# Shaping a nanobody against a PqqD family protein

The target, a PqqD family protein from Sinomonas: MMPIWRRSGLVAEVLGDGGESVALLNLRANRPIVLKGSAMVIWSLVDGVRTDGDILAELRDEYGTEAPPDLEAQLAAFLGQLAEQGLVEAVPAETVEPEAAR

The starting nanobody: QVQLQESGGGLVQAGDSLRLSCAASGRTIALTVLGWFRQAPGKEREFVAGITRLGGRTHYADFVKGRFTISRDNVKNTVYLQMNSLKPEDTAVYYCAAGQSVRGRYSAENYDYWGQGTQVTVSS

Modelled complex:
């Protein structure tokens, strides 16, 4: 089962370098992380709706034929690292429902 | 939220060039998928050009045939459409659009934010 990924509620972010980097800080951890390039794009795709499979598919389309062959493993490792830093969290897909219309 | 505002449209003759600009505010374009669409009277809005987030990979509708170039300037938070060798068939309102998915880049329903449009008229 592919979990949905969302940002932690305790993360501050600041864009830098003309929008070509983002600095992230877990408000409990006091250790900022700066993301660039594809890491920054992955962060932008962690939206509380996309699974890791959805994120992977988007990255493959972003890279086109230049996608690295180990992209899936790299994405999994990166999301795990962000989770260890308290920046993102994985949730079961069934806990995320669209707002009921009526 | 992002606000988009096009400029640079006008009346030109066949064979002329125009450069359209789309200024964004409210968030950085570096994290968005950007596209240009156009709509001629009585026709549906159609994809013209798109640019991805990473590395600026570009995509064009077949009718462009190398005449148009999309580009972005992340510092100015602006996307451009350089239109060369304009034809009367290019006459349309041109729209800048921002979305979150490269997979749906050719389809207007996959873009969340739109500019008001800028008229391009090419006389023969």
């Amino acid at each position: 089962m592919m979990p949905i990924w969302r940002r932690s509620g305790l993360v501050a972010e600041v864009l830098g370098d003309g929008g070509e980097s983002v600095a992230l800080l877990n408000l409990r951890a006091n250790r900022p992380i700066v993301l660039k390039g594809s890491a920054m794009v992955i962060w932008s795709l962690v939206d509380g709706v996309r699974t890791d499979g959805d994120i992977l598919a988007e990255l493959r389309d972003e890279y086109g034929t230049e996608a690295p062959p180990d992209l899936e493993a790299q994405l999994a490792a990166f999301l795990g690292q962000l989770a260890e830093q308290g920046l993102v969290e994985a949730v079961p897909a069934e806990t995320v429902e669209p707002e009921a219309a009526r | 939220q992002v606000q988009l505002q096009e400029s640079g449209g006008g009346l030109v003759q066949a064979g002329d060039s125009l450069r359209l600009s789309c200024a964004a505010s409210g968030r950085t374009i570096a994290l968005t998928v950007l596209g240009w669409f156009r709509q001629a009277p009585g026709k549906e809005r159609e994809f013209v050009a798109g640019i991805t987030r990473l590395g600026g990979r570009t995509h064009y509708a077949d009718f462009v045939k190398g005449r148009f170039t999309i580009s972005r300037d992340n510092v100015k938070n602006t996307v451009y459409l350089q239109m060369n060798s304009l034809k009367p068939e290019d006459t349309a309102v041109y729209y800048c659009a921002a979305g979150q998915s490269v997979r749906g880049r050719y389809s207007a329903e996959n873009y969340d934010y739109w500019g008001q449009g800028t008229q391009v008229t090419v006389s023969s």

The site includes helical target residues such as Met40, Val41, Glu58, Asp61 and Glu62, along with strand residues Leu15 and Val22 and neighboring loops. Numbering runs sequentially along each chain, without an antibody scheme.

Structures and outcomes here are computed, with each verdict coming from a score on a predicted interface and none from an assay. Every candidate carries mutations in the nanobody and is compared with the template, the best design so far.

## CDR2 and its neighbors

What happens on changing threonine 28 to arginine and leucine 54 to tyrosine? Thr28 in CDR1 rests on target Leu15, and Leu54 in CDR2 on target Gly37 and Val41. The pair is predicted to weaken binding greatly. No reliable pose emerges, so neither mutation can be singled out, and the template stays.

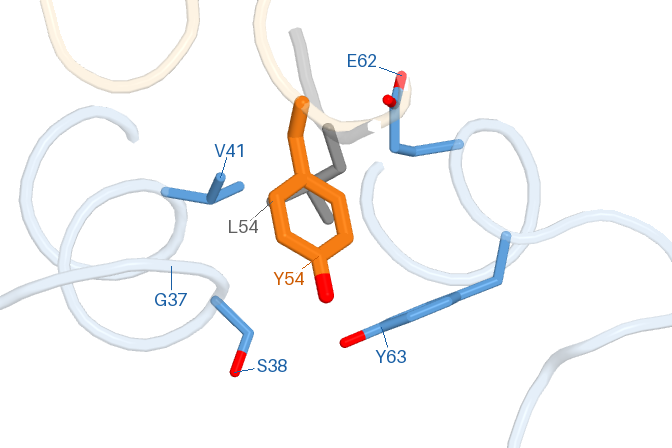
Leucine 54 to tyrosine near target Gly37, Val41 and Glu62, with the old side chain gray, the new one orange and target residues blue. The close-ups each come from a single predicted structure, whose polar contacts are dashed; the text counts only contacts that most of the models share.

How does a candidate fare with isoleucine 29 to valine, leucine 54 to tryptophan and aspartate 112 to glutamine? Only Leu54 has steady contacts, with target Gly37 and Val41. This is a better predicted binder and becomes the template. The pose shifts, and Trp54 spreads over target Leu15, Met40, Val41 and Ser44. Binder Thr28 and Leu31 lose their packing, while Thr52 gains a hydrogen bond to target Glu62 and Arg57 a salt bridge to target Glu66. The broad indole plausibly suits this largely nonpolar patch, though it is not tested alone.

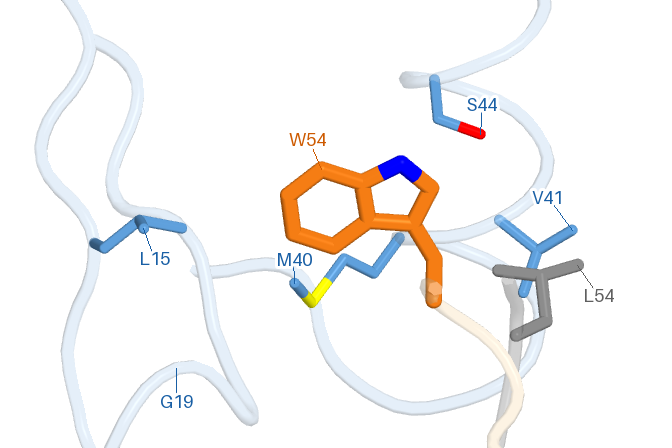
Leucine 54 to tryptophan beside target Leu15, Met40, Val41 and Ser44, with the old binder laid onto the new pose.

What follows from glycine 55 to tyrosine? This CDR2 glycine only grazes target Val41, Glu62 and Tyr63. The mutation is computed to be strongly unfavorable, and no dependable complex is found. A large, rigid ring may fit poorly here.

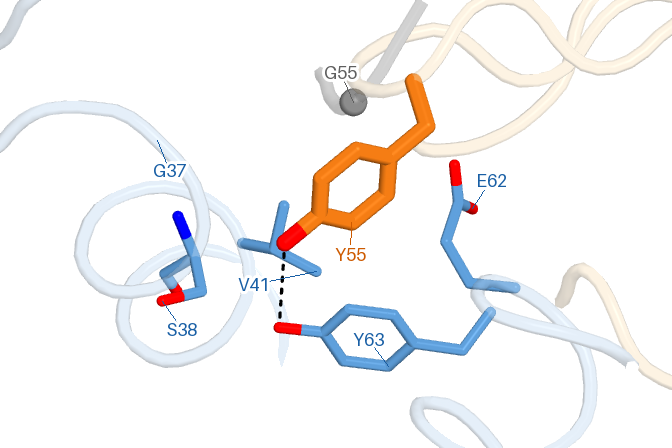
Glycine 55 to tyrosine near target Val41, Glu62 and Tyr63.

And threonine 52 to serine? The CDR2 threonine both hydrogen-bonds to target Glu62 and packs against it. The candidate is inferior by the score. Serine keeps the bond but loses the packing, and binder Arg105 loses a hydrogen bond to the backbone of target Asp61. Threonine's methyl group probably helps seat the loop.

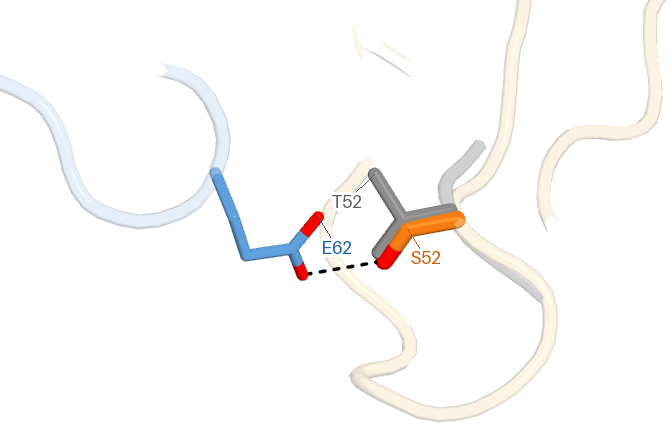
Threonine 52 to serine beside target Glu62.

What comes of alanine 30 to asparagine with glycine 55 to leucine? Ala30 in CDR1 has no lasting contact, and Gly55 just brushes target Val41, Glu62 and Tyr63. Together they are predicted to strengthen binding, and both enter the template. Asn30 hydrogen-bonds to target Arg7, while Leu55 lies against target Gly37, Val41, Glu62 and Tyr63. Leucine may fill space that tyrosine cannot use comfortably, but either mutation could supply the gain.

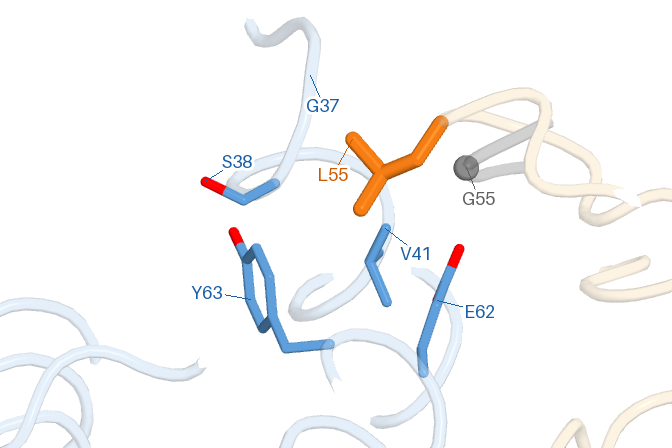
Glycine 55 to leucine among target Gly37, Val41, Glu62 and Tyr63.

What about tryptophan 54 to arginine with serine 101 to alanine? Trp54 now covers target Glu20, Met40 and Val41, and Ser101 in CDR3 hydrogen-bonds to target Glu58. The result is a far poorer predicted binder with no credible pose. Placing a charge on a greasy patch and removing a bonding hydroxyl could each be costly.

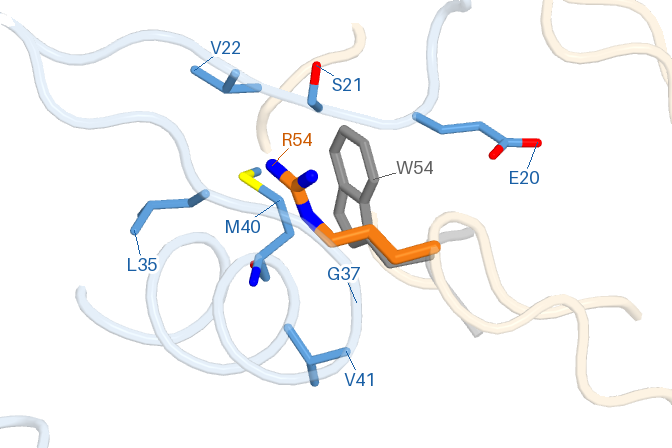
Tryptophan 54 to arginine near target Glu20, Met40 and Val41, with the candidate laid onto the template's pose.

## CDR3, the acidic helix and the strands

What does arginine 105 to histidine do? This CDR3 arginine forms a salt bridge with target Asp61. The mutation is computed to be unfavorable. The shorter, mostly neutral histidine makes no steady contact, but binder Arg103 takes over the bridge, so that loss is an incomplete explanation. Other contacts also rearrange, with Trp54 leaving target Glu20 and binder Arg27 losing a salt bridge to target Glu13.

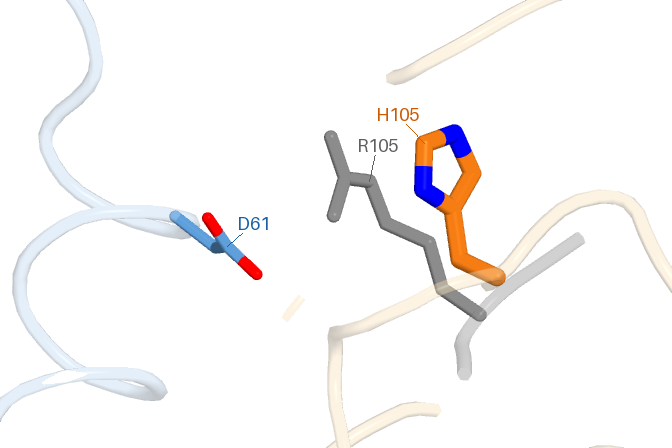
Arginine 105 to histidine near target Asp61.

How does valine 102 to tyrosine compare? Val102 in CDR3 touches target Glu62 and hydrogen-bonds through its backbone to target Glu58. The candidate is superior by the score and is carried forward. Tyr102 keeps both contacts and extends onto target Asp61, whose salt bridge passes from binder Arg105 to Arg103. The ring probably helps by covering more of the helix.

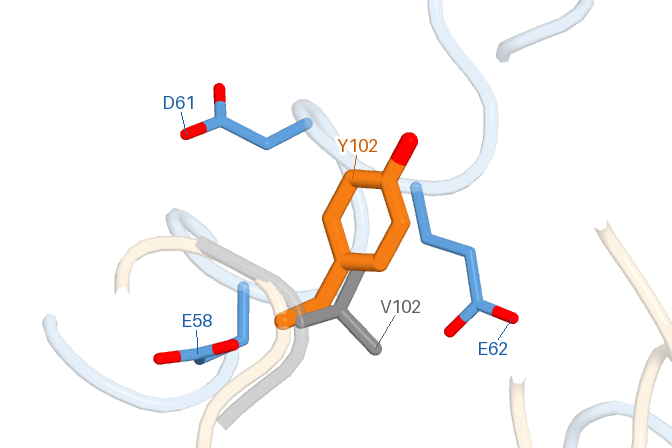
Valine 102 to tyrosine against target Glu58, Asp61 and Glu62.

What is the effect of arginine 27 to lysine, valine 29 to isoleucine and glutamine 100 to arginine? Arg27 pairs with target Glu13 but sits near the positive target Arg7. Val29 touches target Val22, and Gln100 makes a backbone hydrogen bond with target Arg50. The set is predicted to strengthen binding and forms the next template. Lys27 has no steady contact, the longer Ile29 adds target Leu15, and Arg100 keeps the backbone bond while bridging to target Asp47, despite the like charge of Arg50. Extra packing, the new bridge and relief of repulsion at Arg7 may all contribute.

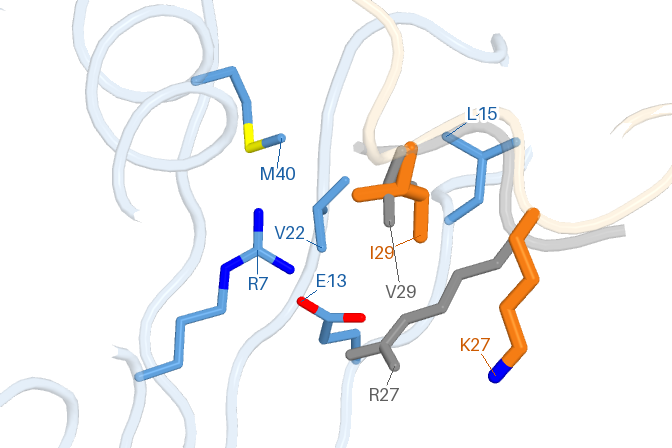
Valine 29 to isoleucine and arginine 27 to lysine near target Arg7, Glu13, Leu15 and Val22.

## The helical face and the nonpolar patch

Where do threonine 52 to lysine, leucine 55 to glutamine and arginine 57 to asparagine lead? All three original residues touch target Glu62. Leu55 also meets target Gly37 and Val41, and Arg57 lies on target Tyr63 and bridges to Glu66. Predicted binding weakens sharply, and the model cannot place the nanobody reliably. Lysine may crowd threonine's spot, glutamine is more polar than leucine, and asparagine cannot form a salt bridge.

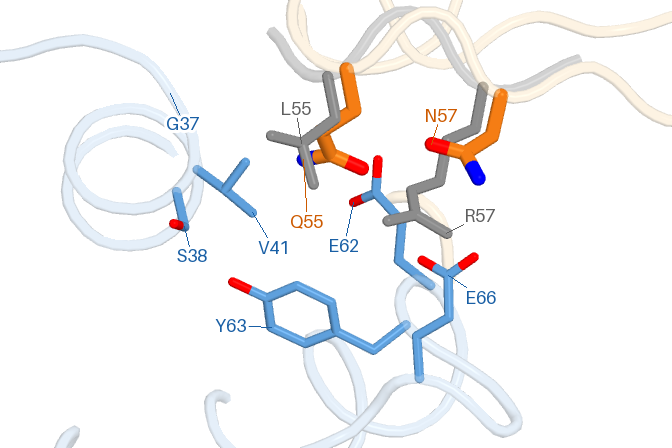
Leucine 55 to glutamine and arginine 57 to asparagine near target Val41, Glu62, Tyr63 and Glu66, with the candidate laid onto the template's pose.

What of isoleucine 29 to leucine, tryptophan 54 to isoleucine and serine 101 to glutamate? Ile29 and Trp54 share target Leu15 and Val22, with Trp54 also covering Glu20, Met40 and Val41. Ser101 bonds to target Glu58. The combination is computed to be highly unfavorable. Leu29 trades Val22 for target Glu13, Ile54 reaches only target Gly37, Met40 and Val41, and Glu101 faces the like charge of Glu58. Reduced coverage and repulsion are both likely costs.

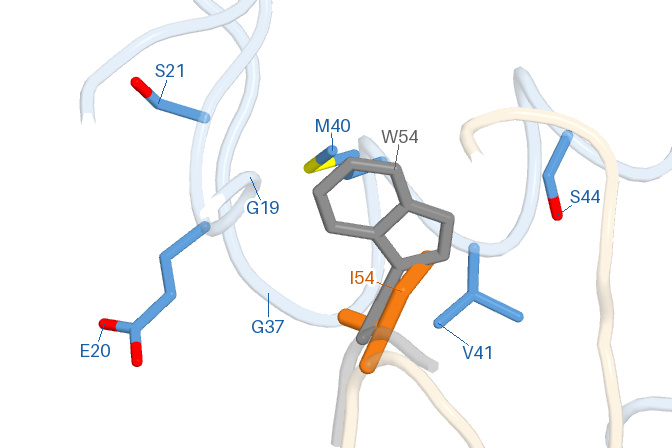
Tryptophan 54 to isoleucine near target Gly37, Met40 and Val41.

What results from arginine 53 to serine, arginine 100 to lysine and arginine 103 to phenylalanine? Arg53 bonds to the backbone of target Gly19, and Arg100 engages target Asp47 and Arg50. Arg103 lies along target Ala57 and Glu58 and bridges to Asp61. This candidate is far inferior by the score, with no trustworthy pose. Losing positive charge beside an acidic helix is a plausible cause, though the mutations cannot be separated.

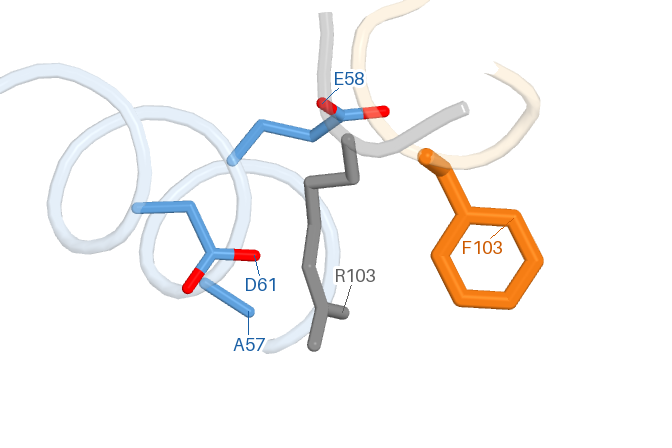
Arginine 103 to phenylalanine near target Ala57, Glu58 and Asp61.

How do leucine 55 to phenylalanine, arginine 57 to lysine and arginine 100 to glutamate play out? Leu55 sits on target Gly37, Val41 and Glu62, while Arg57 and Arg100 pair with target Glu66 and Asp47, respectively. They give a much poorer predicted binder, whose placement is uncertain. Glu100 would bring a negative charge toward Asp47, which may add to any strain in CDR2.

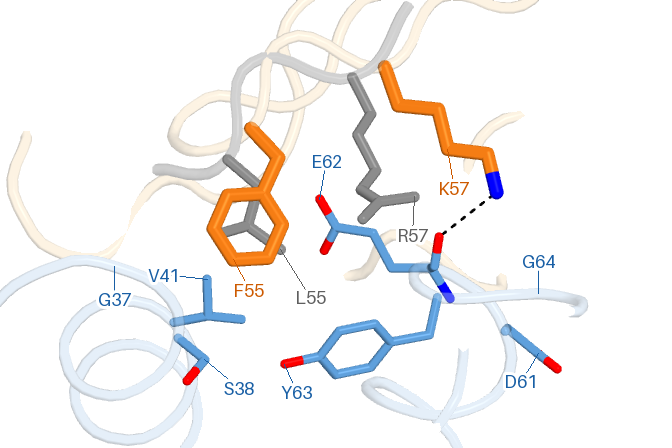
Leucine 55 to phenylalanine and arginine 57 to lysine near target Val41, Glu62 and Tyr63.

## Across the three loops

What does glycine 104 to arginine change? This CDR3 glycine has no regular partner on the target. The score is essentially unchanged, and the template is kept. Arg104 finds no partner either, which suggests that added charge does little without an acid in reach.

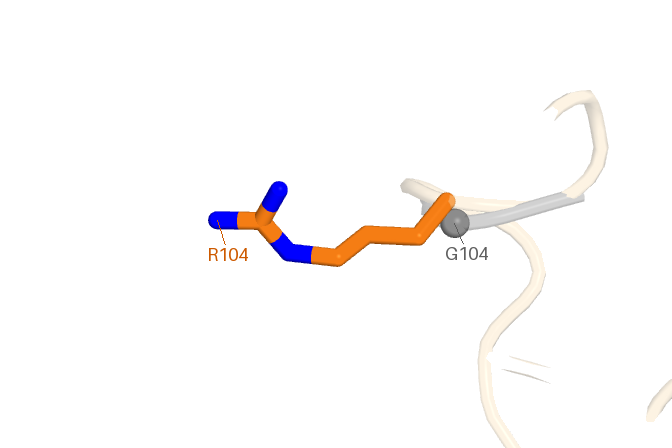
Glycine 104 to arginine, with no target residue close enough to draw.

What happens when isoleucine 29 to valine accompanies leucine 55 to phenylalanine and arginine 57 to lysine? Ile29 touches target Leu15 and Val22, Leu55 meets target Gly37, Val41 and Glu62, and Arg57 bridges to target Glu66. The trio is predicted to weaken binding. Val29 loses Leu15, Phe55 exchanges Gly37 for target Ser38 and Tyr63, and Lys57 bonds to the Glu62 backbone but drops the bridge. Binder Trp54 also slips off Leu15 and Val22. Because the same CDR2 mutations fare worse alongside Glu100, that charge reversal was probably harmful.

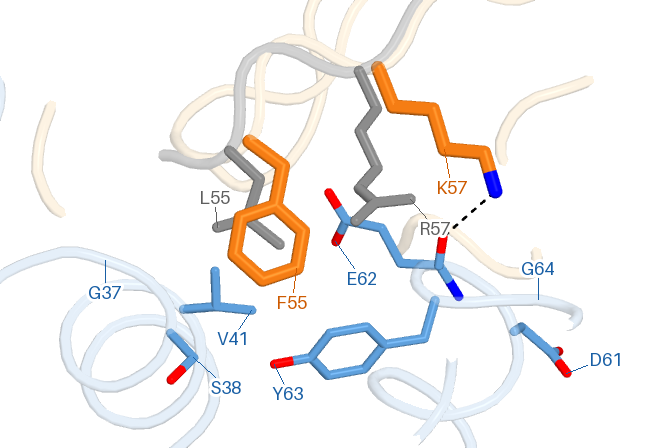
Leucine 55 to phenylalanine and arginine 57 to lysine beside target Ser38, Val41, Glu62 and Tyr63.

And asparagine 30 to phenylalanine with tyrosine 102 to leucine? Asn30 hydrogen-bonds to target Arg7, and Tyr102 covers target Asp61 and Glu62. The pair is computed to be very unfavorable. Phe30 leans on target Arg7 and Asp47 without the hydrogen bond, while Leu102, like the earlier valine, misses Asp61. The new ring seems a poor substitute for a polar contact, although either mutation may be responsible.

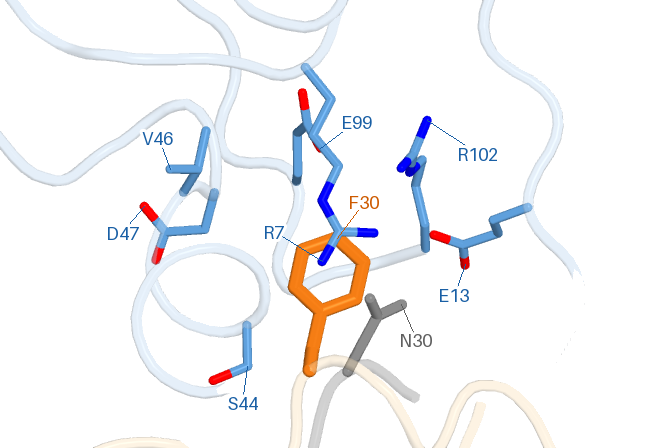
Asparagine 30 to phenylalanine near target Arg7 and Asp47.

## The whole interface

The best design is a far better predicted binder than the start, with a confidently modelled interface. It differs by Lys27, Asn30, Trp54, Leu55, Arg100, Tyr102 and Gln112, position 29 having returned to isoleucine.

Its sequence: QVQLQESGGGLVQAGDSLRLSCAASGKTINLTVLGWFRQAPGKEREFVAGITRWLGRTHYADFVKGRFTISRDNVKNTVYLQMNSLKPEDTAVYYCAAGRSYRGRYSAENYQYWGQGTQVTVSS

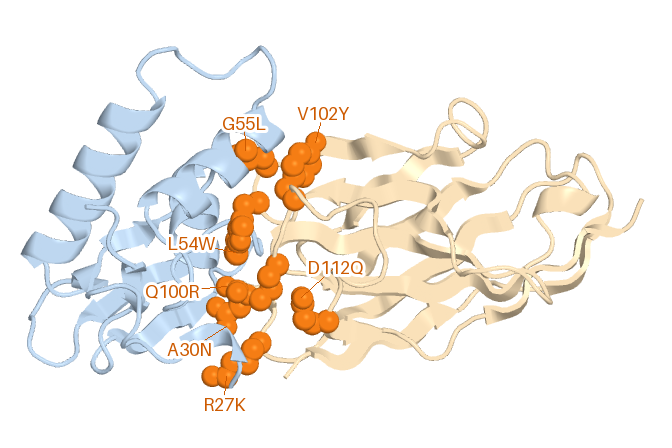
The final complex, with the target pale blue, the binder pale orange and side chains that differ from the start as orange spheres.

The predictions favor tryptophan at binder position 54 and isoleucine at 29 over the target's nonpolar patch around Leu15 and Val22, with leucine at 55 against target Val41. Along the acidic helix they favor Thr52 and Ser101 for hydrogen bonds and Tyr102 for packing. Binder arginines at 57, 100 and 103 pair with target Glu66, Asp47 and Asp61, while Asn30 bonds to target Arg7.

They disfavor aromatic rings at 55, smaller or charged residues at 54, acids at 100 or 101, serine at 52 and histidine at 105. The single mutations, at 52, 55, 102 and 105, give the firmest evidence, and the remaining preferences are inferred from mutations made together.